The starting design is a nanobody that sits across the helices and strands of a bacterial PadR family transcriptional regulator.

Target sequence: MAAVESDRLYGTLNLLVLQTLEQGRRHGLAILREIEAAATSLKIEEGALYPALHRLERDGCLEGEWGLSESRRRAKFYRLTDRGRQRLRGEVESWVDHTRAVAAVLGLELELAAGVSA

Starting nanobody: QVQLVESGGGMVQPGGSLRLSCAASGFTLSSYNPSWVRRAPGKGPEWVSTIPRIDGSISYADSVKGRFTISRDNAKNTLYLQMNSLKPEDTALYYCTADNNPYDFPDDDAEQYWGQGTQVTVSS

Predicted complex (target, then binder):
Amino acid sequence: MAAVESDRLYGTLNLLVLQTLEQGRRHGLAILREIEAAATSLKIEEGALYPALHRLERDGCLEGEWGLSESRRRAKFYRLTDRGRQRLRGEVESWVDHTRAVAAVLGLELELAAGVSA
Amino acid sequence: QVQLVESGGGMVQPGGSLRLSCAASGFTLSSYNPSWVRRAPGKGPEWVSTIPRIDGSISYADSVKGRFTISRDNAKNTLYLQMNSLKPEDTALYYCTADNNPYDFPDDDAEQYWGQGTQVTVSS
Repeated sequence: MAAVESDRLYGTLNLLVLQTLEQGRRHGLAILREIEAAATSLKIEEGALYPALHRLERDGCLEGEWGLSESRRRAKFYRLTDRGRQRLRGEVESWVDHTRAVAAVLGLELELAAGVSA
Repeated sequence: QVQLVESGGGMVQPGGSLRLSCAASGFTLSSYNPSWVRRAPGKGPEWVSTIPRIDGSISYADSVKGRFTISRDNAKNTLYLQMNSLKPEDTALYYCTADNNPYDFPDDDAEQYWGQGTQVTVSS
């Protein structure tokens, strides 16, 4: 099975970043590694991830702070704001709506877990 | 030969002040991202403050905000840390470090230099 390229993730990358940060702050490579560990078919390019992080920070959804990585390298860590948690909920709703629309055209019935109905 | 040499450490009472200096040689400090990092006895390194080269946004660890000020004198190729309202918790070996990573993600291949550290001891 071919990996899903980050350009195919456009429009959902914000959702994945926000979801990863819900449990605590991370630097960008840790976010990338956690997304890829959770879904082994996903492959996120750094060139797509960092612009998404910077846009989310500019929009007030993330706060950044410099710190040291595990290997004692300077890195910017990100954490969710209350606005970021709000954005996450909206991104989930948008993704569910999109998935339902695609399923309808394909003639498929979907059942989504985690208390969200398609 | 690249070198970072810290100075200005010492003993001080709580509430006191110290100014640390870090003289860089063998490279131009303004082309790098200089930082202060400290290591308290028995603990791992803690990032204190950075002057990022690209956007110039100075930042501080929450534990030192409002008390510490990082600055740089490009003519002297020197980084400074002004430490005011010192607390016993600030006792540590303070290191100067500089990296040439232009990004905010870690890059293990980027150049990074460390000084030897200068001891700051805050006790009554």

Numbering is sequential along each chain and follows no antibody scheme. The binder's framework residues V37, P45 and W47 rest against target strand residue L68. CDR3 runs along the target's basic R73, R74 and K76 and reaches its helical residues L29, Y50 and H54. All structures and binding effects described here come from computation, not measurement.

## Mutant 1

D104Y/P106Y enters CDR3 as the double substitution D104->Y/P106->Y and is predicted to be strongly deleterious. D104 hydrogen-bonds to target H54 and Y78, while P106 nestles among target H27, L29, S69 and A75. Two tyrosines may overfill these sites, but the mutant has no reliable pose to confirm this.

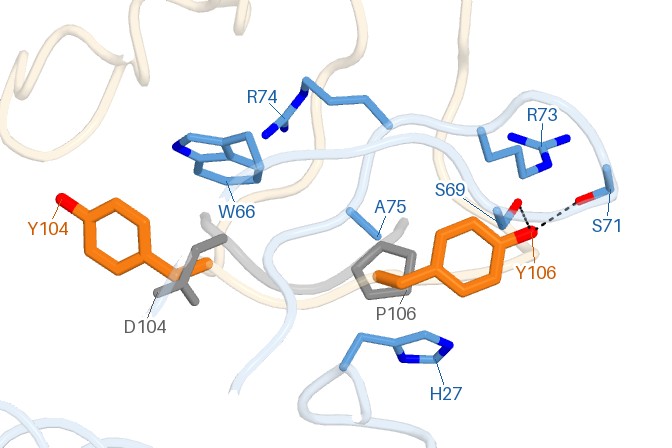
D104->Y/P106->Y near target H27, W66 and A75, with old side chains gray, new ones orange and target residues blue. Here and below, any dashes link polar atoms that lie close in one sampled model; only those that persist from model to model count as bonds in the text.

## Mutant 2

With P52->M/Q112->H, predicted affinity rises, giving a new running best. In CDR2, methionine keeps proline's contact with target W66 and also reaches R74, plausibly through its greater length. In CDR3, histidine retains the hydrogen bond and packing with target R73 but drops the bond to the R72 backbone. Either substitution could supply the gain.

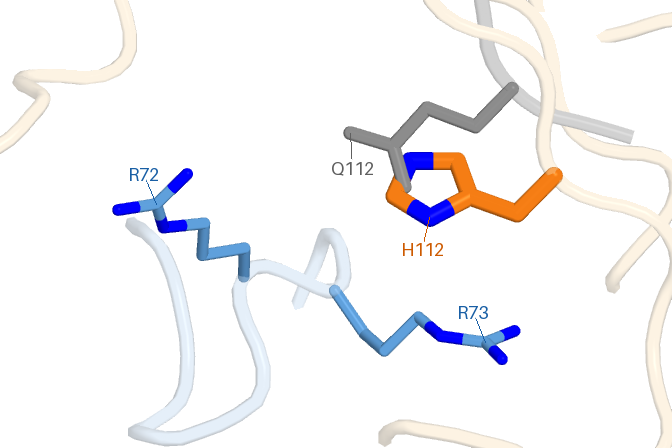
Q112->H beside target R72 and R73.

## Mutant 3

The CDR3 pair P102->M/D107->W is predicted to be deleterious. Methionine finds no lasting contact, and tryptophan only grazes the target, losing D107's backbone hydrogen bond to target R73. Binder D104 also loses its bond to target H54, suggesting that the loop shifts.

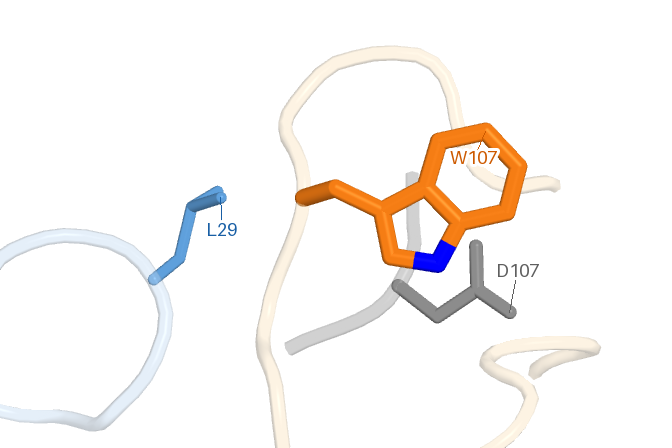
D107->W near target L29.

## Mutant 4

Predicted affinity falls sharply with D99->N/D104->R, and no dependable complex emerges. Asparagine removes the charge behind D99's salt bridge to target R74, while arginine brings a positive charge toward target K76. Both CDR3 changes probably match this basic strand poorly.

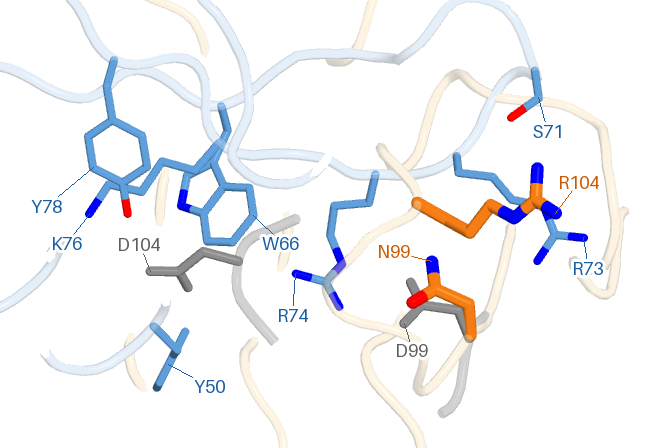
D99->N/D104->R laid onto the earlier pose, near target R74, K76 and Y78.

## Mutant 5

D108->Q/A110->Q lowers predicted affinity. Both CDR3 positions originally hydrogen-bond to target R73 through their backbones; Q110 keeps its bond, whereas Q108 only brushes the arginine. That loss, or the removal of a negative charge near a basic surface, may be responsible.

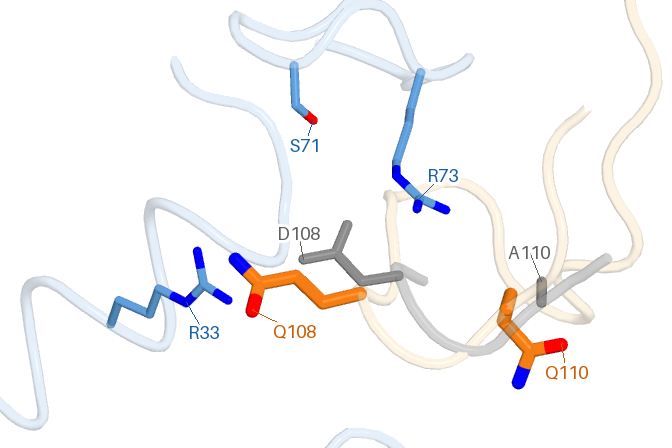
D108->Q/A110->Q with target R33, S71 and R73.

## Mutant 6

M52->F/N101->S/F105->W is predicted to be beneficial and becomes the running best. In CDR3, tryptophan keeps phenylalanine's contacts with target G28, L29, E46 and Y50 and extends to H27, L49 and L53. It also hydrogen-bonds to target E46, consistent with indole offering a donor that a phenyl ring lacks. S101 preserves the backbone bond to target R74, while F52 loses packing against target W66. Tryptophan is a plausible source of the gain, although its effect is not isolated.

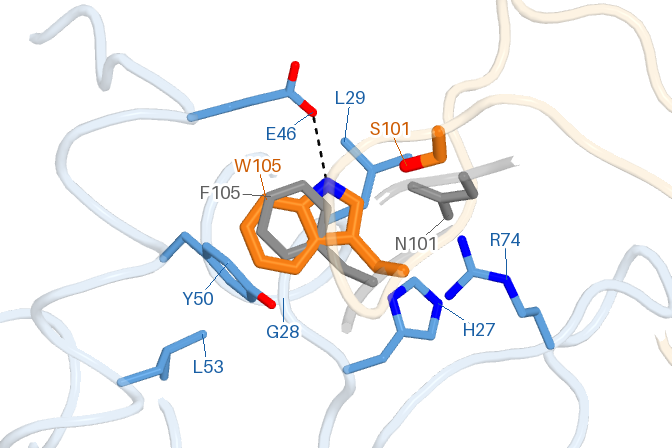
N101->S/F105->W with target L29, E46, Y50 and R74.

## Mutant 7

A large fall in predicted affinity follows D99->W/P106->W. The mutant gives up the acid that pairs with target R74 and the compact proline lying against target H27 and R73. It cannot be placed reliably, so crowding by the indoles remains conjecture.

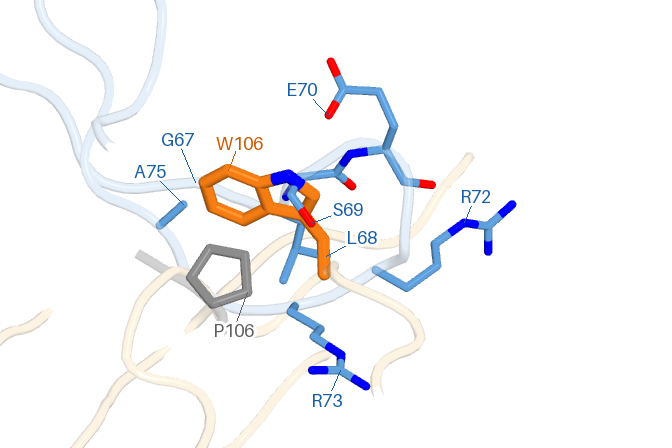
P106->W laid onto the earlier pose, near target S69, R73 and A75.

## Mutant 8

F52->W/Y103->V is predicted to be highly deleterious, leaving the binding geometry uncertain. F52 makes little contact, but Y103 in CDR3 lies against target E46, G47 and Y50 while its backbone bonds to R74. Valine may be too short to span these surfaces, and tryptophan may be too bulky for position 52.

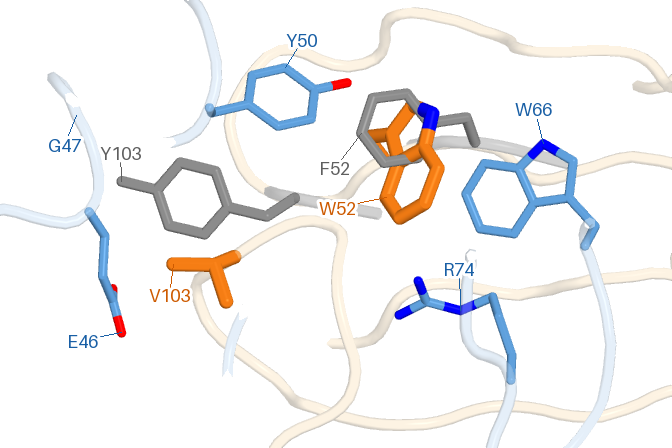
F52->W/Y103->V near target E46, Y50, W66 and R74.

## Mutant 9

With S59->F/D99->Q/D104->Y, predicted affinity drops steeply and no trustworthy pose results. A large ring replaces the CDR2 serine touching target W66. The carboxylates serving target R74, H54 and Y78 also disappear, so both bulk and lost polar interactions could contribute.

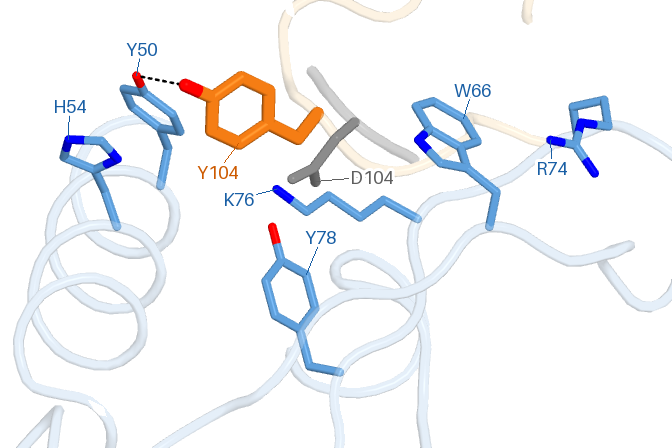
D104->Y among target H54, W66, K76 and Y78.

## Mutant 10

Y103->K/P106->I is predicted to be deleterious. Lysine keeps the backbone bond to target R74 but leaves the target's E46, G47 and Y50 for W66. Isoleucine retains proline's contacts and adds target A75. Binder D104 meanwhile loses its backbone pairing with target K76, hinting that the loop seats less well.

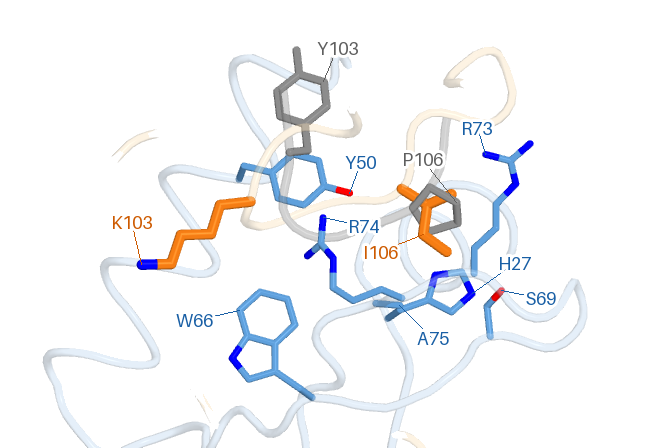
Y103->K/P106->I with target H27, Y50, W66 and A75.

## Mutant 11

Predicted affinity falls markedly for S59->G/S101->F/Y103->I, which has no credible pose. Glycine removes the side chain touching target W66, phenylalanine adds bulk where the backbone meets target R74, and isoleucine removes the ring lying against target Y50. Any of these could matter.

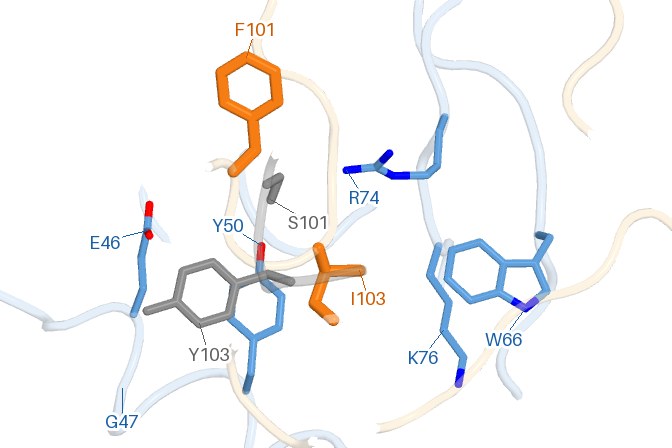
S101->F/Y103->I near target E46, Y50 and R74.

## Mutant 12

F52->M/D108->E raises predicted affinity, and both substitutions join the running best. Restored methionine again packs against target W66 and R74. Glutamate exchanges aspartate's salt bridge to target R33 for one to R73, hydrogen-bonds to target S71 and touches L29. Its extra methylene may position the charge better, though the two contributions cannot be separated.

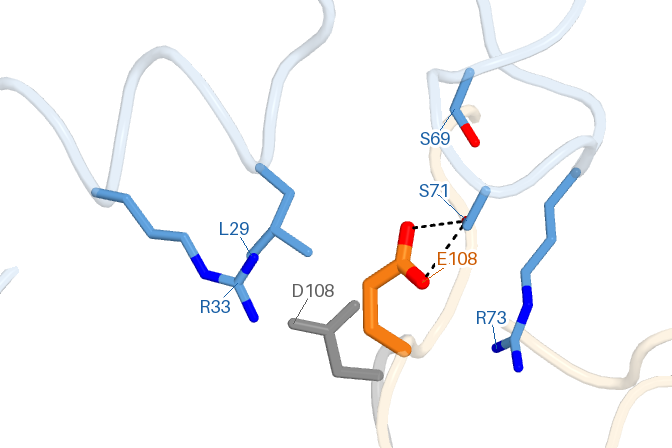
D108->E among target L29, R33, S71 and R73.

## Mutant 13

D104->Y/A110->I is predicted to be severely deleterious. Both positions keep their backbone hydrogen bonds, but tyrosine loses aspartate's bonds to target H54 and Y78. Binder E108 also loses its salt bridge to target R73. The remaining packing apparently cannot compensate for these polar losses.

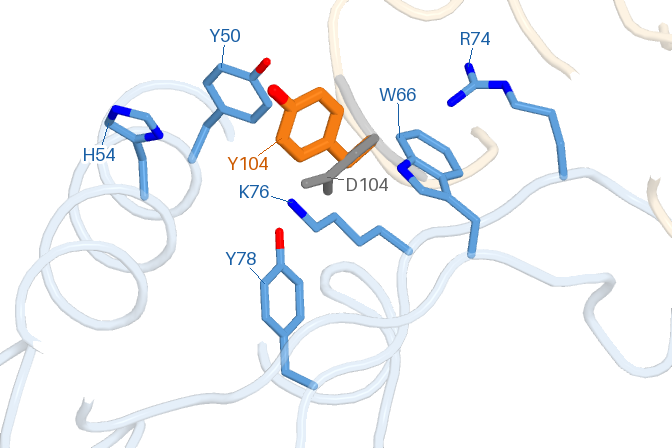
D104->Y beside target Y50, H54, K76 and Y78.

## Mutant 14

Predicted affinity falls with W105->F/A110->G. Phenylalanine forfeits the hydrogen bond to target E46 and the contact with L49. Glycine loses the backbone bond to target R73, perhaps because it makes the loop more flexible.

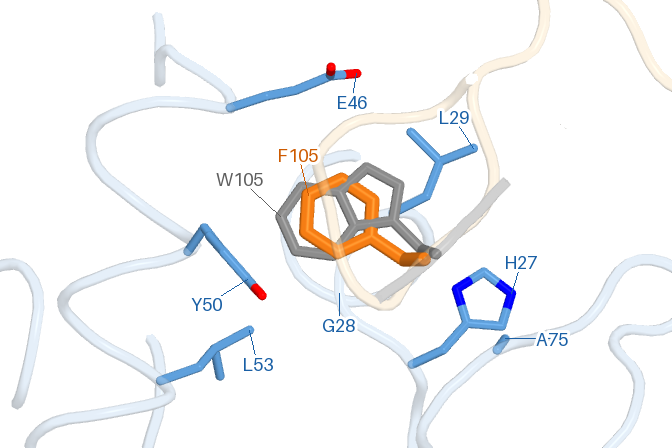
W105->F near target L29, E46 and Y50.

## Mutant 15

Y103->V/W105->M brings a steep decline in predicted affinity. Valine merely skims target W66, without the backbone bond to R74, and methionine keeps only packing against target E46. Removing both rings thus strips away much of the contact with the target's helices, a likely cause.

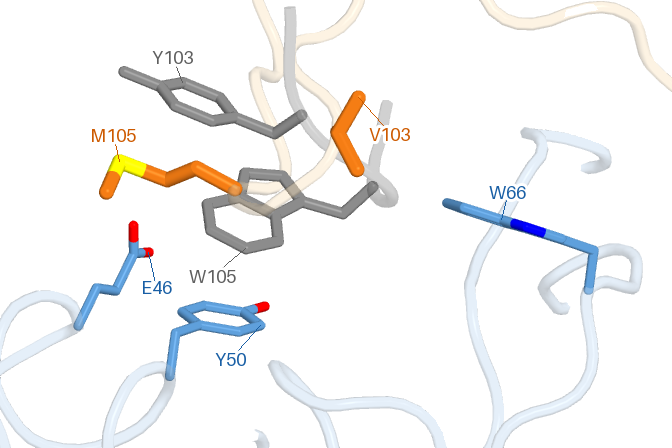
Y103->V/W105->M with target E46, Y50 and W66, the old binder laid onto the new pose.

## Mutant 16

The double reversion W105->F/H112->Q is predicted to be strongly deleterious. Glutamine regains hydrogen bonds to target R73 and the R72 backbone, while phenylalanine loses the bond to target E46 and trades L49 for L53. Binder E108 also releases target L29 and S71. These mixed changes do not fully explain the size of the fall.

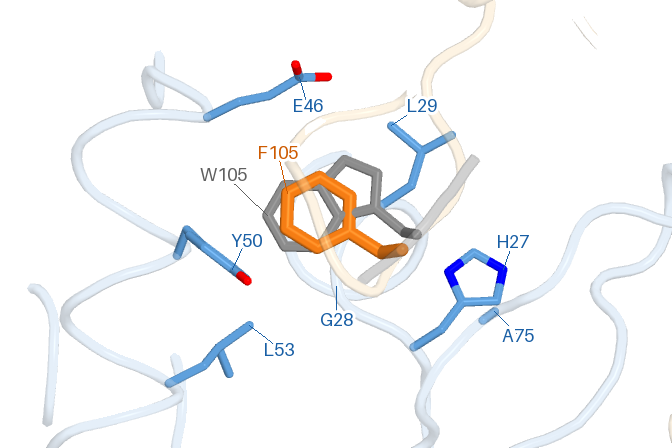
W105->F with target L29, E46, Y50 and L53.

## What the predictions favor

The best design overall is mutant 12, which carries P52->M/N101->S/F105->W/D108->E/Q112->H relative to the start. Its predicted affinity is much higher, and its interface is modelled with confidence.

Final sequence: QVQLVESGGGMVQPGGSLRLSCAASGFTLSSYNPSWVRRAPGKGPEWVSTIMRIDGSISYADSVKGRFTISRDNAKNTLYLQMNSLKPEDTALYYCTADNSPYDWPDEDAEHYWGQGTQVTVSS

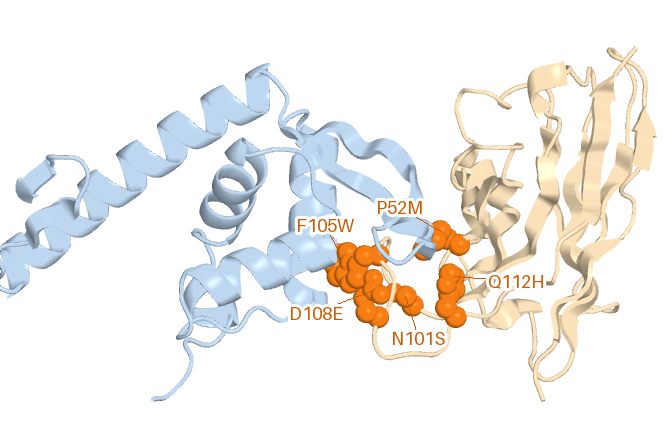
The final complex, with the target pale blue, the binder pale orange and side chains that differ from the start as orange spheres.

Because substitutions always come in groups, preferences at single positions are inferences. Against the target's helices, the predictions favor aromatic side chains: Y103 over target G47 and Y50, and W105 spanning target L29 and L49 while hydrogen-bonding to E46. Along the basic strand they favor acids: D99 for target R74, E108 for target R73, and the short D104 beside target K76, bonding to H54 and Y78.

Around this core, the favored binder places a flexible M52 against target W66 and R74, H112 against target R73, and hydrophobic framework residues against target L68. It keeps compact residues at 59, 101, 106 and 110. The predictions disfavor combinations that remove the CDR3 acids, shrink the aromatics at 103 and 105, or put large rings at 104 or 106.